The starting design was a 69-residue minibinder made of two helices joined by a loop. It lay against a mostly helical surface of its target, a cyclic nucleotide-binding domain-containing protein from Planctomycetota.

Target sequence: MGEEGLLGRTYKDGDVIVAEGTESREMYVVQSGKVKVVKGGGNKETVLAVLNAGDIFGEMSLLDAKPRSATVKALGDARVLAIDHEMFLKRVRVDPMLALRVLRQMGQRIRMLNTKLSTTIDRLDTVPEELIELKKYLQAHDGA

Starting design: SEELLELFKEGQKMIAKNITKFLNGLRPASEDDEGWSNYLIIKAEYEKVMKKLNEQYDKFIKEIEEKMQ

Co-folded model of the target and the binder:
Amino acid sequence: MGEEGLLGRTYKDGDVIVAEGTESREMYVVQSGKVKVVKGGGNKETVLAVLNAGDIFGEMSLLDAKPRSATVKALGDARVLAIDHEMFLKRVRVDPMLALRVLRQMGQRIRMLNTKLSTTIDRLDTVPEELIELKKYLQAHDGA
Amino acid sequence: SEELLELFKEGQKMIAKNITKFLNGLRPASEDDEGWSNYLIIKAEYEKVMKKLNEQYDKFIKEIEEKMQ
């Protein structure tokens, strides 16, 4: 619990936490509730992933200020902590736990990729649909 | 099937690159830095994650090739 003692901001359903195309060096921790990672806008948005309490997002922009590749919105009531570049580095120097959480979550993403791939292998006659789902997974985890 | 293999390879390259970039961004300028011991703890976890990635990569390449006969 490398973010112990830090209390995130509350959001209501549909609130934008991170907007696609913005540049910032922040990562986020979902402290309670859920968020969704989306592409597009208005009535035609595509949900790429749903993240739950304990999940981290935006970590790739923390160390390399790239434009955000997707929008992240609250799904219902959510509490989300923003951790900027300076705060993250200062925390790591005294307590590695937050960085370890990031690495462990990246490992979990590998397991999720493997699960999607195994499903695709088992259903060769549905390959186009499974390829679409794999692309969604990769987009959700590419710099959001 | 060839599309599946390419997509998997690209995804794994992206994931491996991101994990390594994360570690490199945390490296202190010198071993005398007071954060060096924490960096080594984080690096040890990085090595475990990369080992698992490589093992799973080899396994899935084999599985894909078996399905593509």

The binder's first helix ran from the target's Leu131 and Leu117 to a nonpolar patch around Phe88. Its loop passed the target's Arg93, and its second helix returned along the target from Pro96 to Ile121.

Every structure and effect described here was predicted by a computer model, not measured. Each mutant was built on the reference, the best design up to that point, and compared with it.

## Mutant 1: D33A and Y46A

Alanine replaced the binder's loop residue Asp33, which formed a salt bridge with the target's Arg93, and second-helix Tyr46, which grazed the target's Leu103. Our calculations indicated that the pair strongly disfavored complex formation, so the starting design remained the reference. The mutant could not be placed reliably on the target. Losing either the charge pair or the aromatic bulk may have been responsible.

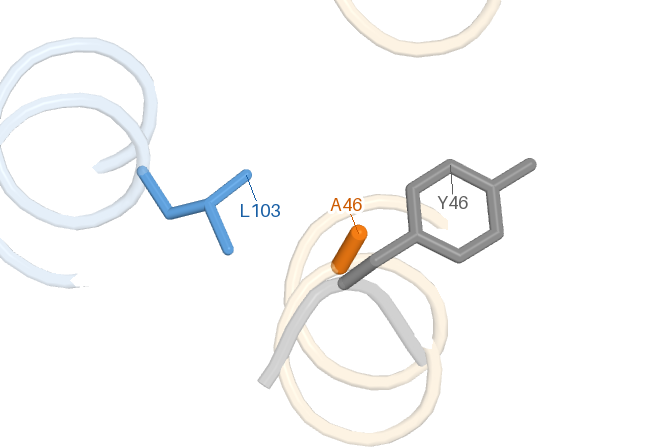
Y46A is shown beside the target's Leu103, with the old side chain in gray, the new one in orange and the target in blue. Throughout, dashed lines are the polar contacts of just the one model drawn; the text follows the consensus of the predictions, so the two can differ.

## Mutant 2: F8L

Phe8, in the binder's first helix, rested against the target's Leu117 and was changed to leucine. According to the model, F8L likely diminished binding by a wide margin, and it was dropped. No dependable bound structure emerged, leaving no contacts to explain the loss.

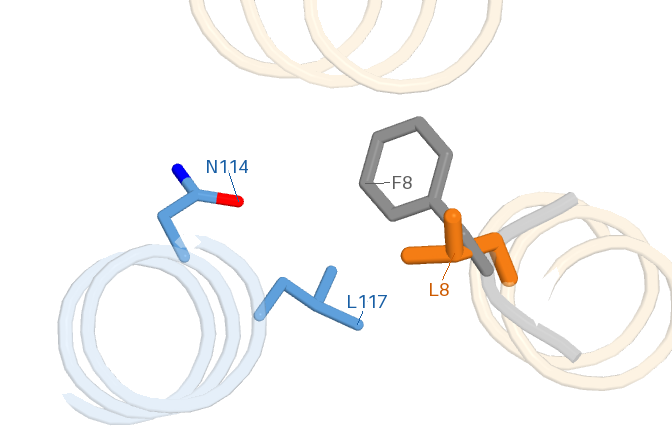
F8L is shown with the target's Asn114 and Leu117.

## Mutant 3: G35Y

Tyrosine replaced Gly35, early in the binder's second helix and only just within reach of the target's Arg93. G35Y was predicted to be affinity-reducing and was not kept. The mutant's position on the target was uncertain, but a large ring may be hard to fit where there had been no side chain.

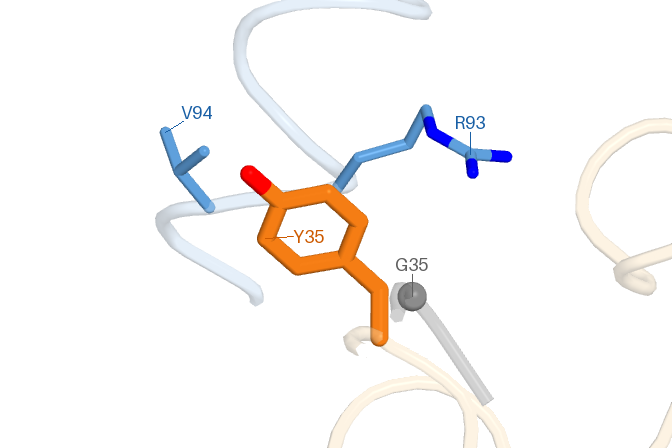
G35Y is shown near the target's Arg93 and Val94.

## Mutant 4: F8V

The binder's Phe8, the neighbor of the target's Leu117, now became valine. With F8V in place, predicted binding rose, and this mutant became the reference.

Val8 still touched Leu117. Elsewhere, the binder's Leu4 reached the target's Leu124, while its Tyr57 and Lys67 gained hydrogen bonds to the target's Asn114 and Ile121 backbone, respectively. The binder's Met14 lost contact with the target's Asp142. Since leucine had fared badly here, simply removing the ring could not explain the gain. Valine's shorter, beta-branched shape may have let the helices settle more favorably.

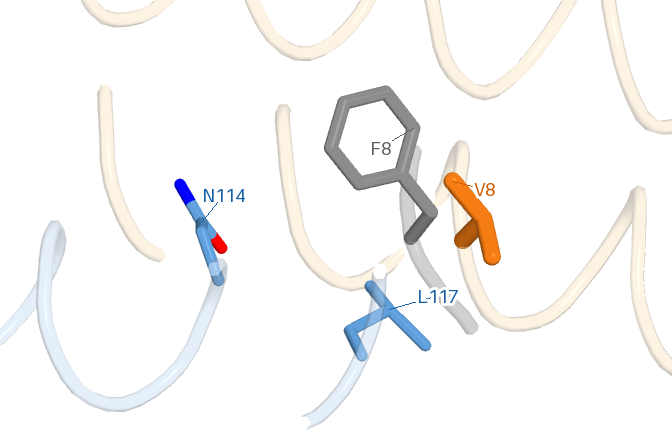
F8V is shown with the target's Asn114 and Leu117.

## Mutant 5: D33N and I41M

Asparagine replaced the binder's Asp33, a partner of the target's Arg93, and methionine replaced second-helix Ile41, which leaned on the target's Leu100. The prediction marked this as probably a worse binder, and the reference stood.

Asn33 made no lasting contact, and its neighbor Glu34 also lost its salt bridge to Arg93. Met41 only brushed the target's Pro96 and Leu100. Weaker charge pairing and looser packing could both have contributed.

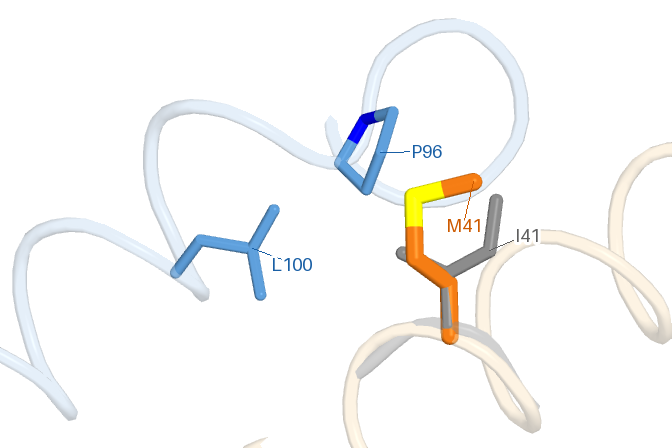
I41M is shown with the target's Pro96 and Leu100.

## Mutant 6: L4W and E45M

The binder's first-helix Leu4, which touched the target's Leu124, Val127 and Leu131, became tryptophan. Second-helix Glu45, which lay against the target's Leu100 and Leu103 and paired with its Arg104, became methionine. Our calculations showed complex formation to be much less favorable, and neither mutation was retained.

Trp4 kept Val127 and Leu131 but lost Leu124. Met45 touched the same residues as before but, being uncharged, could form no salt bridge. Either loss might account for the result.

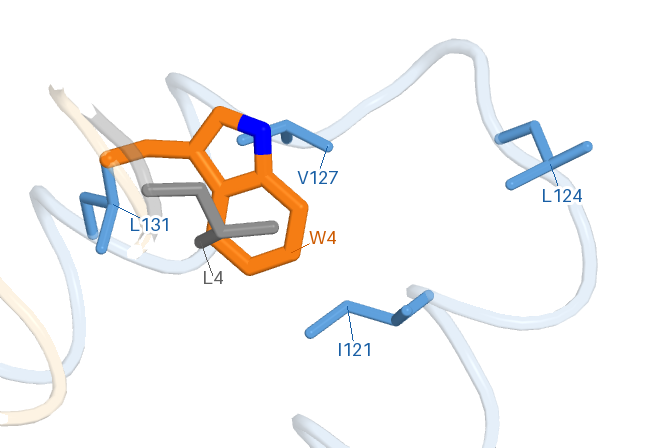
L4W is shown among the target's Ile121, Leu124, Val127 and Leu131.

## Mutant 7: N38I

Isoleucine replaced the binder's second-helix Asn38, which hydrogen-bonded to the target's backbone at Val92 and Arg93 and touched its Pro96. From what the model said, N38I likely weakened binding, so it was set aside.

Ile38 kept those neighbors without the hydrogen bonds, and the binder's Glu34 lost its salt bridge to Arg93. A nonpolar side chain cannot satisfy polar backbone groups, which probably made this a poor exchange.

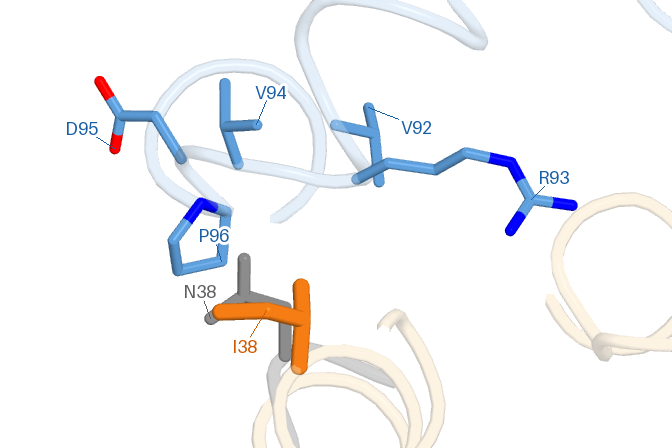
N38I is shown along the target's segment from Val92 to Pro96.

## Mutant 8: Q56V

Gln56, in the binder's second helix, hydrogen-bonded to the target's Asn114 and was changed to valine. Q56V was computed to be affinity-enhancing and joined F8V in the reference.

Val56 sat against the target's Ile110 and Asn114. The binder's Glu3 gained a salt bridge to the target's Lys135, although its Tyr57 lost the hydrogen bond to Asn114 and its Ile15 lost contact with Ile110. Exposed hydrogen bonds compete with water, so compact nonpolar packing may have been worth more here.

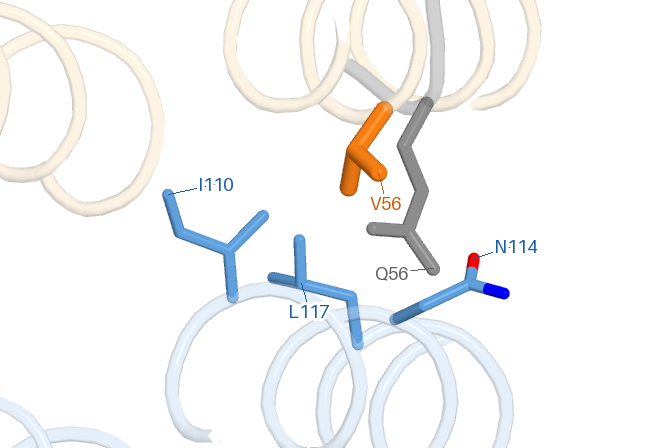
Q56V is shown with the target's Ile110, Asn114 and Leu117.

## Mutant 9: F22I

Isoleucine replaced the binder's first-helix Phe22, which nestled among the target's Leu63, Phe88, Ala99, Val102, Leu103 and Met106. With F22I in place, modelled binding fell sharply, and the reference was unchanged. No reliable complex was obtained. Isoleucine is also hydrophobic, but it probably lacked the reach and flat face to fill this pocket.

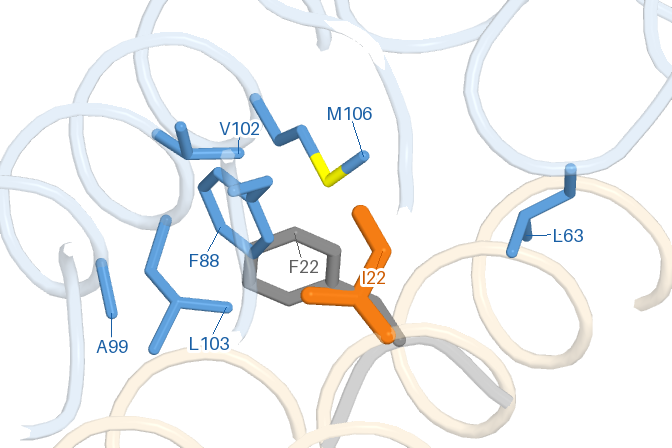
F22I is shown among the target's Leu63, Phe88, Ala99, Val102, Leu103 and Met106.

## Mutant 10: N38S and F60L

The binder's Asn38, bonded to the target's backbone, became serine. Second-helix Phe60, which covered the target's Asn114, Leu117, Ser118 and Ile121, became leucine. The model rated this as probably a far worse binder, and it was discarded.

Ser38 preserved the backbone hydrogen bonds, whereas Leu60 lost Asn114 and Ser118. The binder's Glu3 also lost its salt bridge. Reduced coverage at position 60 was a plausible cause, though neither mutation was tested alone.

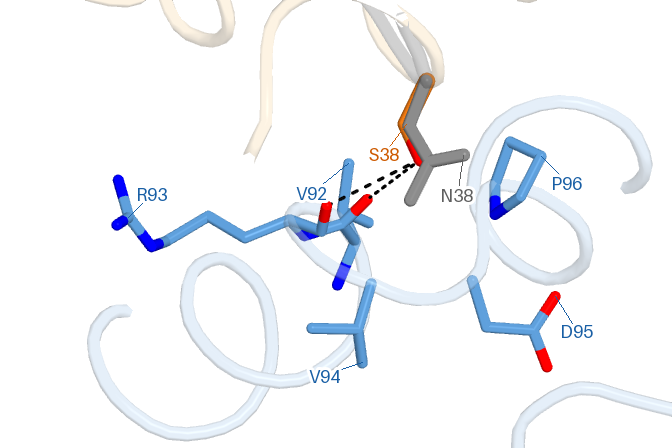
N38S is shown along the target's segment from Val92 to Pro96.

## Mutant 11: F22R

Arginine replaced the binder's Phe22 in the target's nonpolar pocket. Our calculations indicated that F22R heavily disfavored complex formation, and it was not adopted. The bound arrangement was unresolved, but burying a charge is costly, and arginine, like isoleucine, presumably could not reproduce the ring's fit.

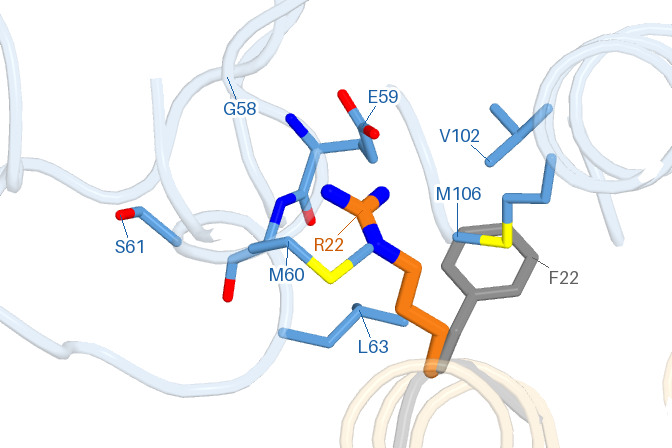
F22R is overlaid on the reference's pose, near the target's Glu59, Met60, Leu63, Val102 and Met106.

## Mutant 12: V49S and V56H

In the binder's second helix, serine replaced Val49, which touched the target's Leu103 and Gly107, and histidine replaced Val56, which touched the target's Ile110 and Asn114. The model suggested that the pair greatly diminished binding, so both valines stayed. No trustworthy placement was found. Both mutations added polarity opposite nonpolar residues, which may have undermined the packing.

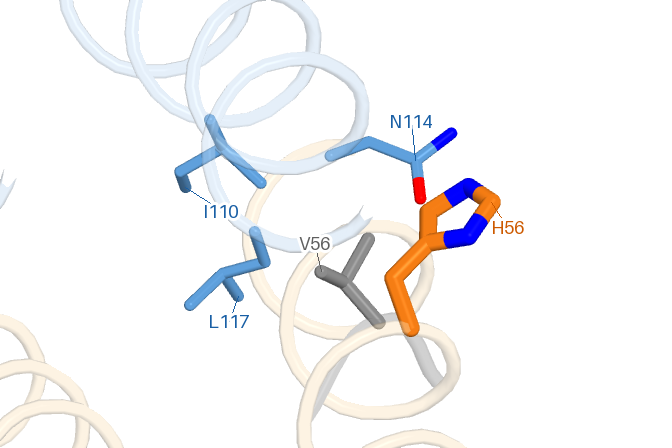
V56H is overlaid on the reference's pose, with the target's Ile110, Asn114 and Leu117.

## Mutant 13: F22I and G25L

The binder's pocket residue Phe22 again became isoleucine, while nearby Gly25, which skimmed the target's Leu63 and Leu89, became leucine. The combination was predicted to be strongly affinity-reducing and was rejected. As with F22I alone, the complex was poorly defined, so extra bulk nearby apparently could not stand in for the ring.

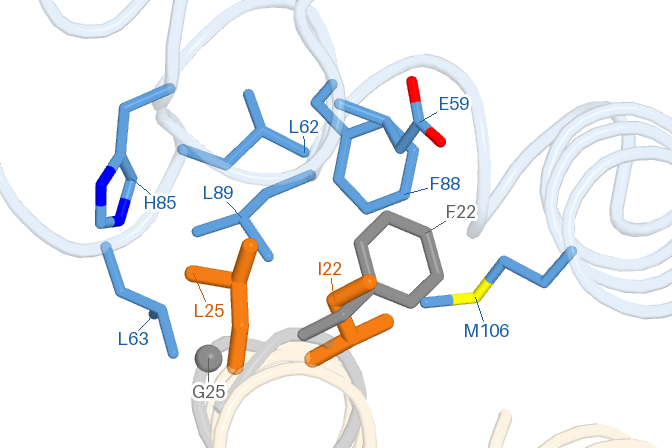
F22I and G25L are shown with target residues including Leu63, Phe88, Leu89 and Met106.

## Mutant 14: N18E and I42L

The binder's first-helix Asn18, which touched the target's Met60 and hydrogen-bonded to its Asp142, became glutamate. Second-helix Ile42, against the target's Pro96 and Ala99, became leucine. With both in place, predicted binding dropped steeply, and the reference held. The model gave no dependable geometry. Glu18 might have repelled Asp142, or leucine's different branching might have fitted poorly.

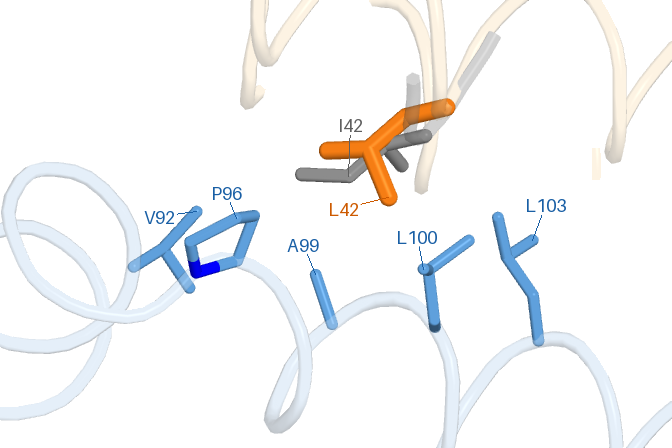
I42L is shown with the target's Val92, Pro96, Ala99, Leu100 and Leu103.

## Mutant 15: K52Y and F60R

Tyrosine replaced the binder's second-helix Lys52, which scarcely reached the target's Ile110 and Arg111. Arginine replaced Phe60, which spanned the target's helix from Asn114 to Ile121. The prediction marked this as probably a better binder, and it became the reference.

Tyr52 lay against Ile110 and Arg111. Arg60 maintained contact with the target's Leu117, Ser118 and Ile121 while hydrogen-bonding to Asn114, and the binder's Leu4 gained contact with the target's Leu131. The benefit could have come from exchanging a positive charge near Arg111 for a ring, from arginine's long stem and polar tip, or from both.

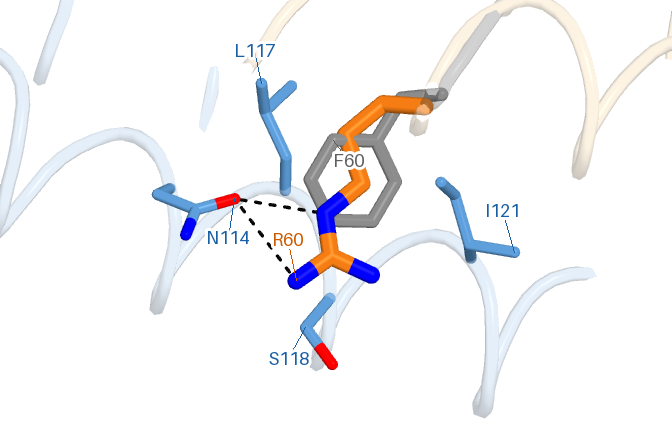
F60R is shown with the target's Asn114, Leu117, Ser118 and Ile121.

## Mutant 16: E45R and R60D

Two binder charges were reversed: Glu45, paired with the target's Arg104, became arginine, and Arg60, bonded to the target's Asn114, became aspartate. Our calculations indicated that this strongly disfavored complex formation, and the reference was kept.

Arg45 still touched the target's Leu100 and Leu103 but lost the salt bridge. Asp60, like leucine earlier, touched only the target's Leu117 and Ile121. Lost charge pairing and shorter reach were both plausible causes.

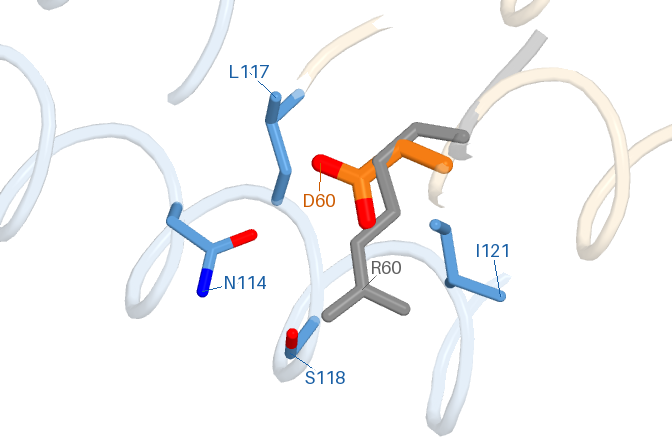
R60D is shown with the target's Asn114, Leu117, Ser118 and Ile121.

## The resulting design

Mutant 15 was the best overall. It carried F8V, K52Y, Q56V and F60R, and was predicted to bind far better than the starting design, with a confidently modelled interface.

Final design: SEELLELVKEGQKMIAKNITKFLNGLRPASEDDEGWSNYLIIKAEYEKVMKYLNEVYDKRIKEIEEKMQ

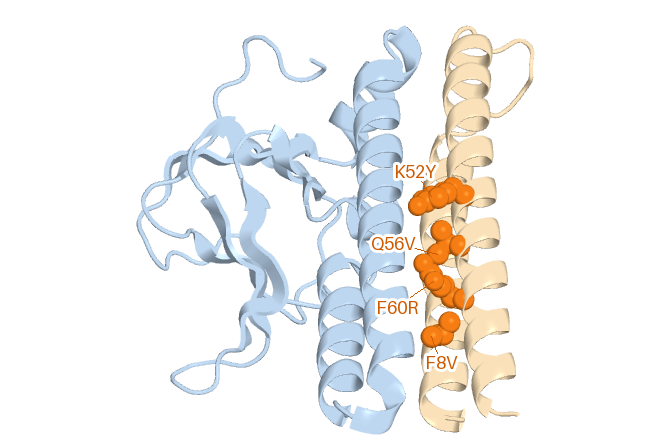
The whole final complex is shown with the target in pale blue, the binder in pale orange and the mutated side chains as orange spheres.

## What the predictions favored

The predictions favored a nonpolar interface anchored by the binder's aromatic Phe22, in the pocket around the target's Phe88 and Met106. They preferred compact valines at binder positions 8 and 56. The binder's Leu4, Ile41, Ile42 and Val49 supplied further packing, although each was only ever changed alongside another residue. Tyr52 and Arg60 were favored as a pair, giving the binder a ring beside the target's Ile110 and Arg111 and a long hydrogen-bond donor reaching its Asn114.

The preferred designs also kept specific polar partners: acidic binder residues at 33 and 34 for the target's Arg93, another at 45 for its Arg104, and neutral hydrogen-bonding side chains at 18 and 38 for its Asp142 and its backbone at Val92 and Arg93.

Single mutations argued against isoleucine or arginine at binder position 22, leucine at 8, a bulky ring at 35 and a nonpolar side chain at 38. With less certainty, the paired predictions discouraged removing the acidic charges, making positions 49 and 56 polar together, or shortening the side chain at 60.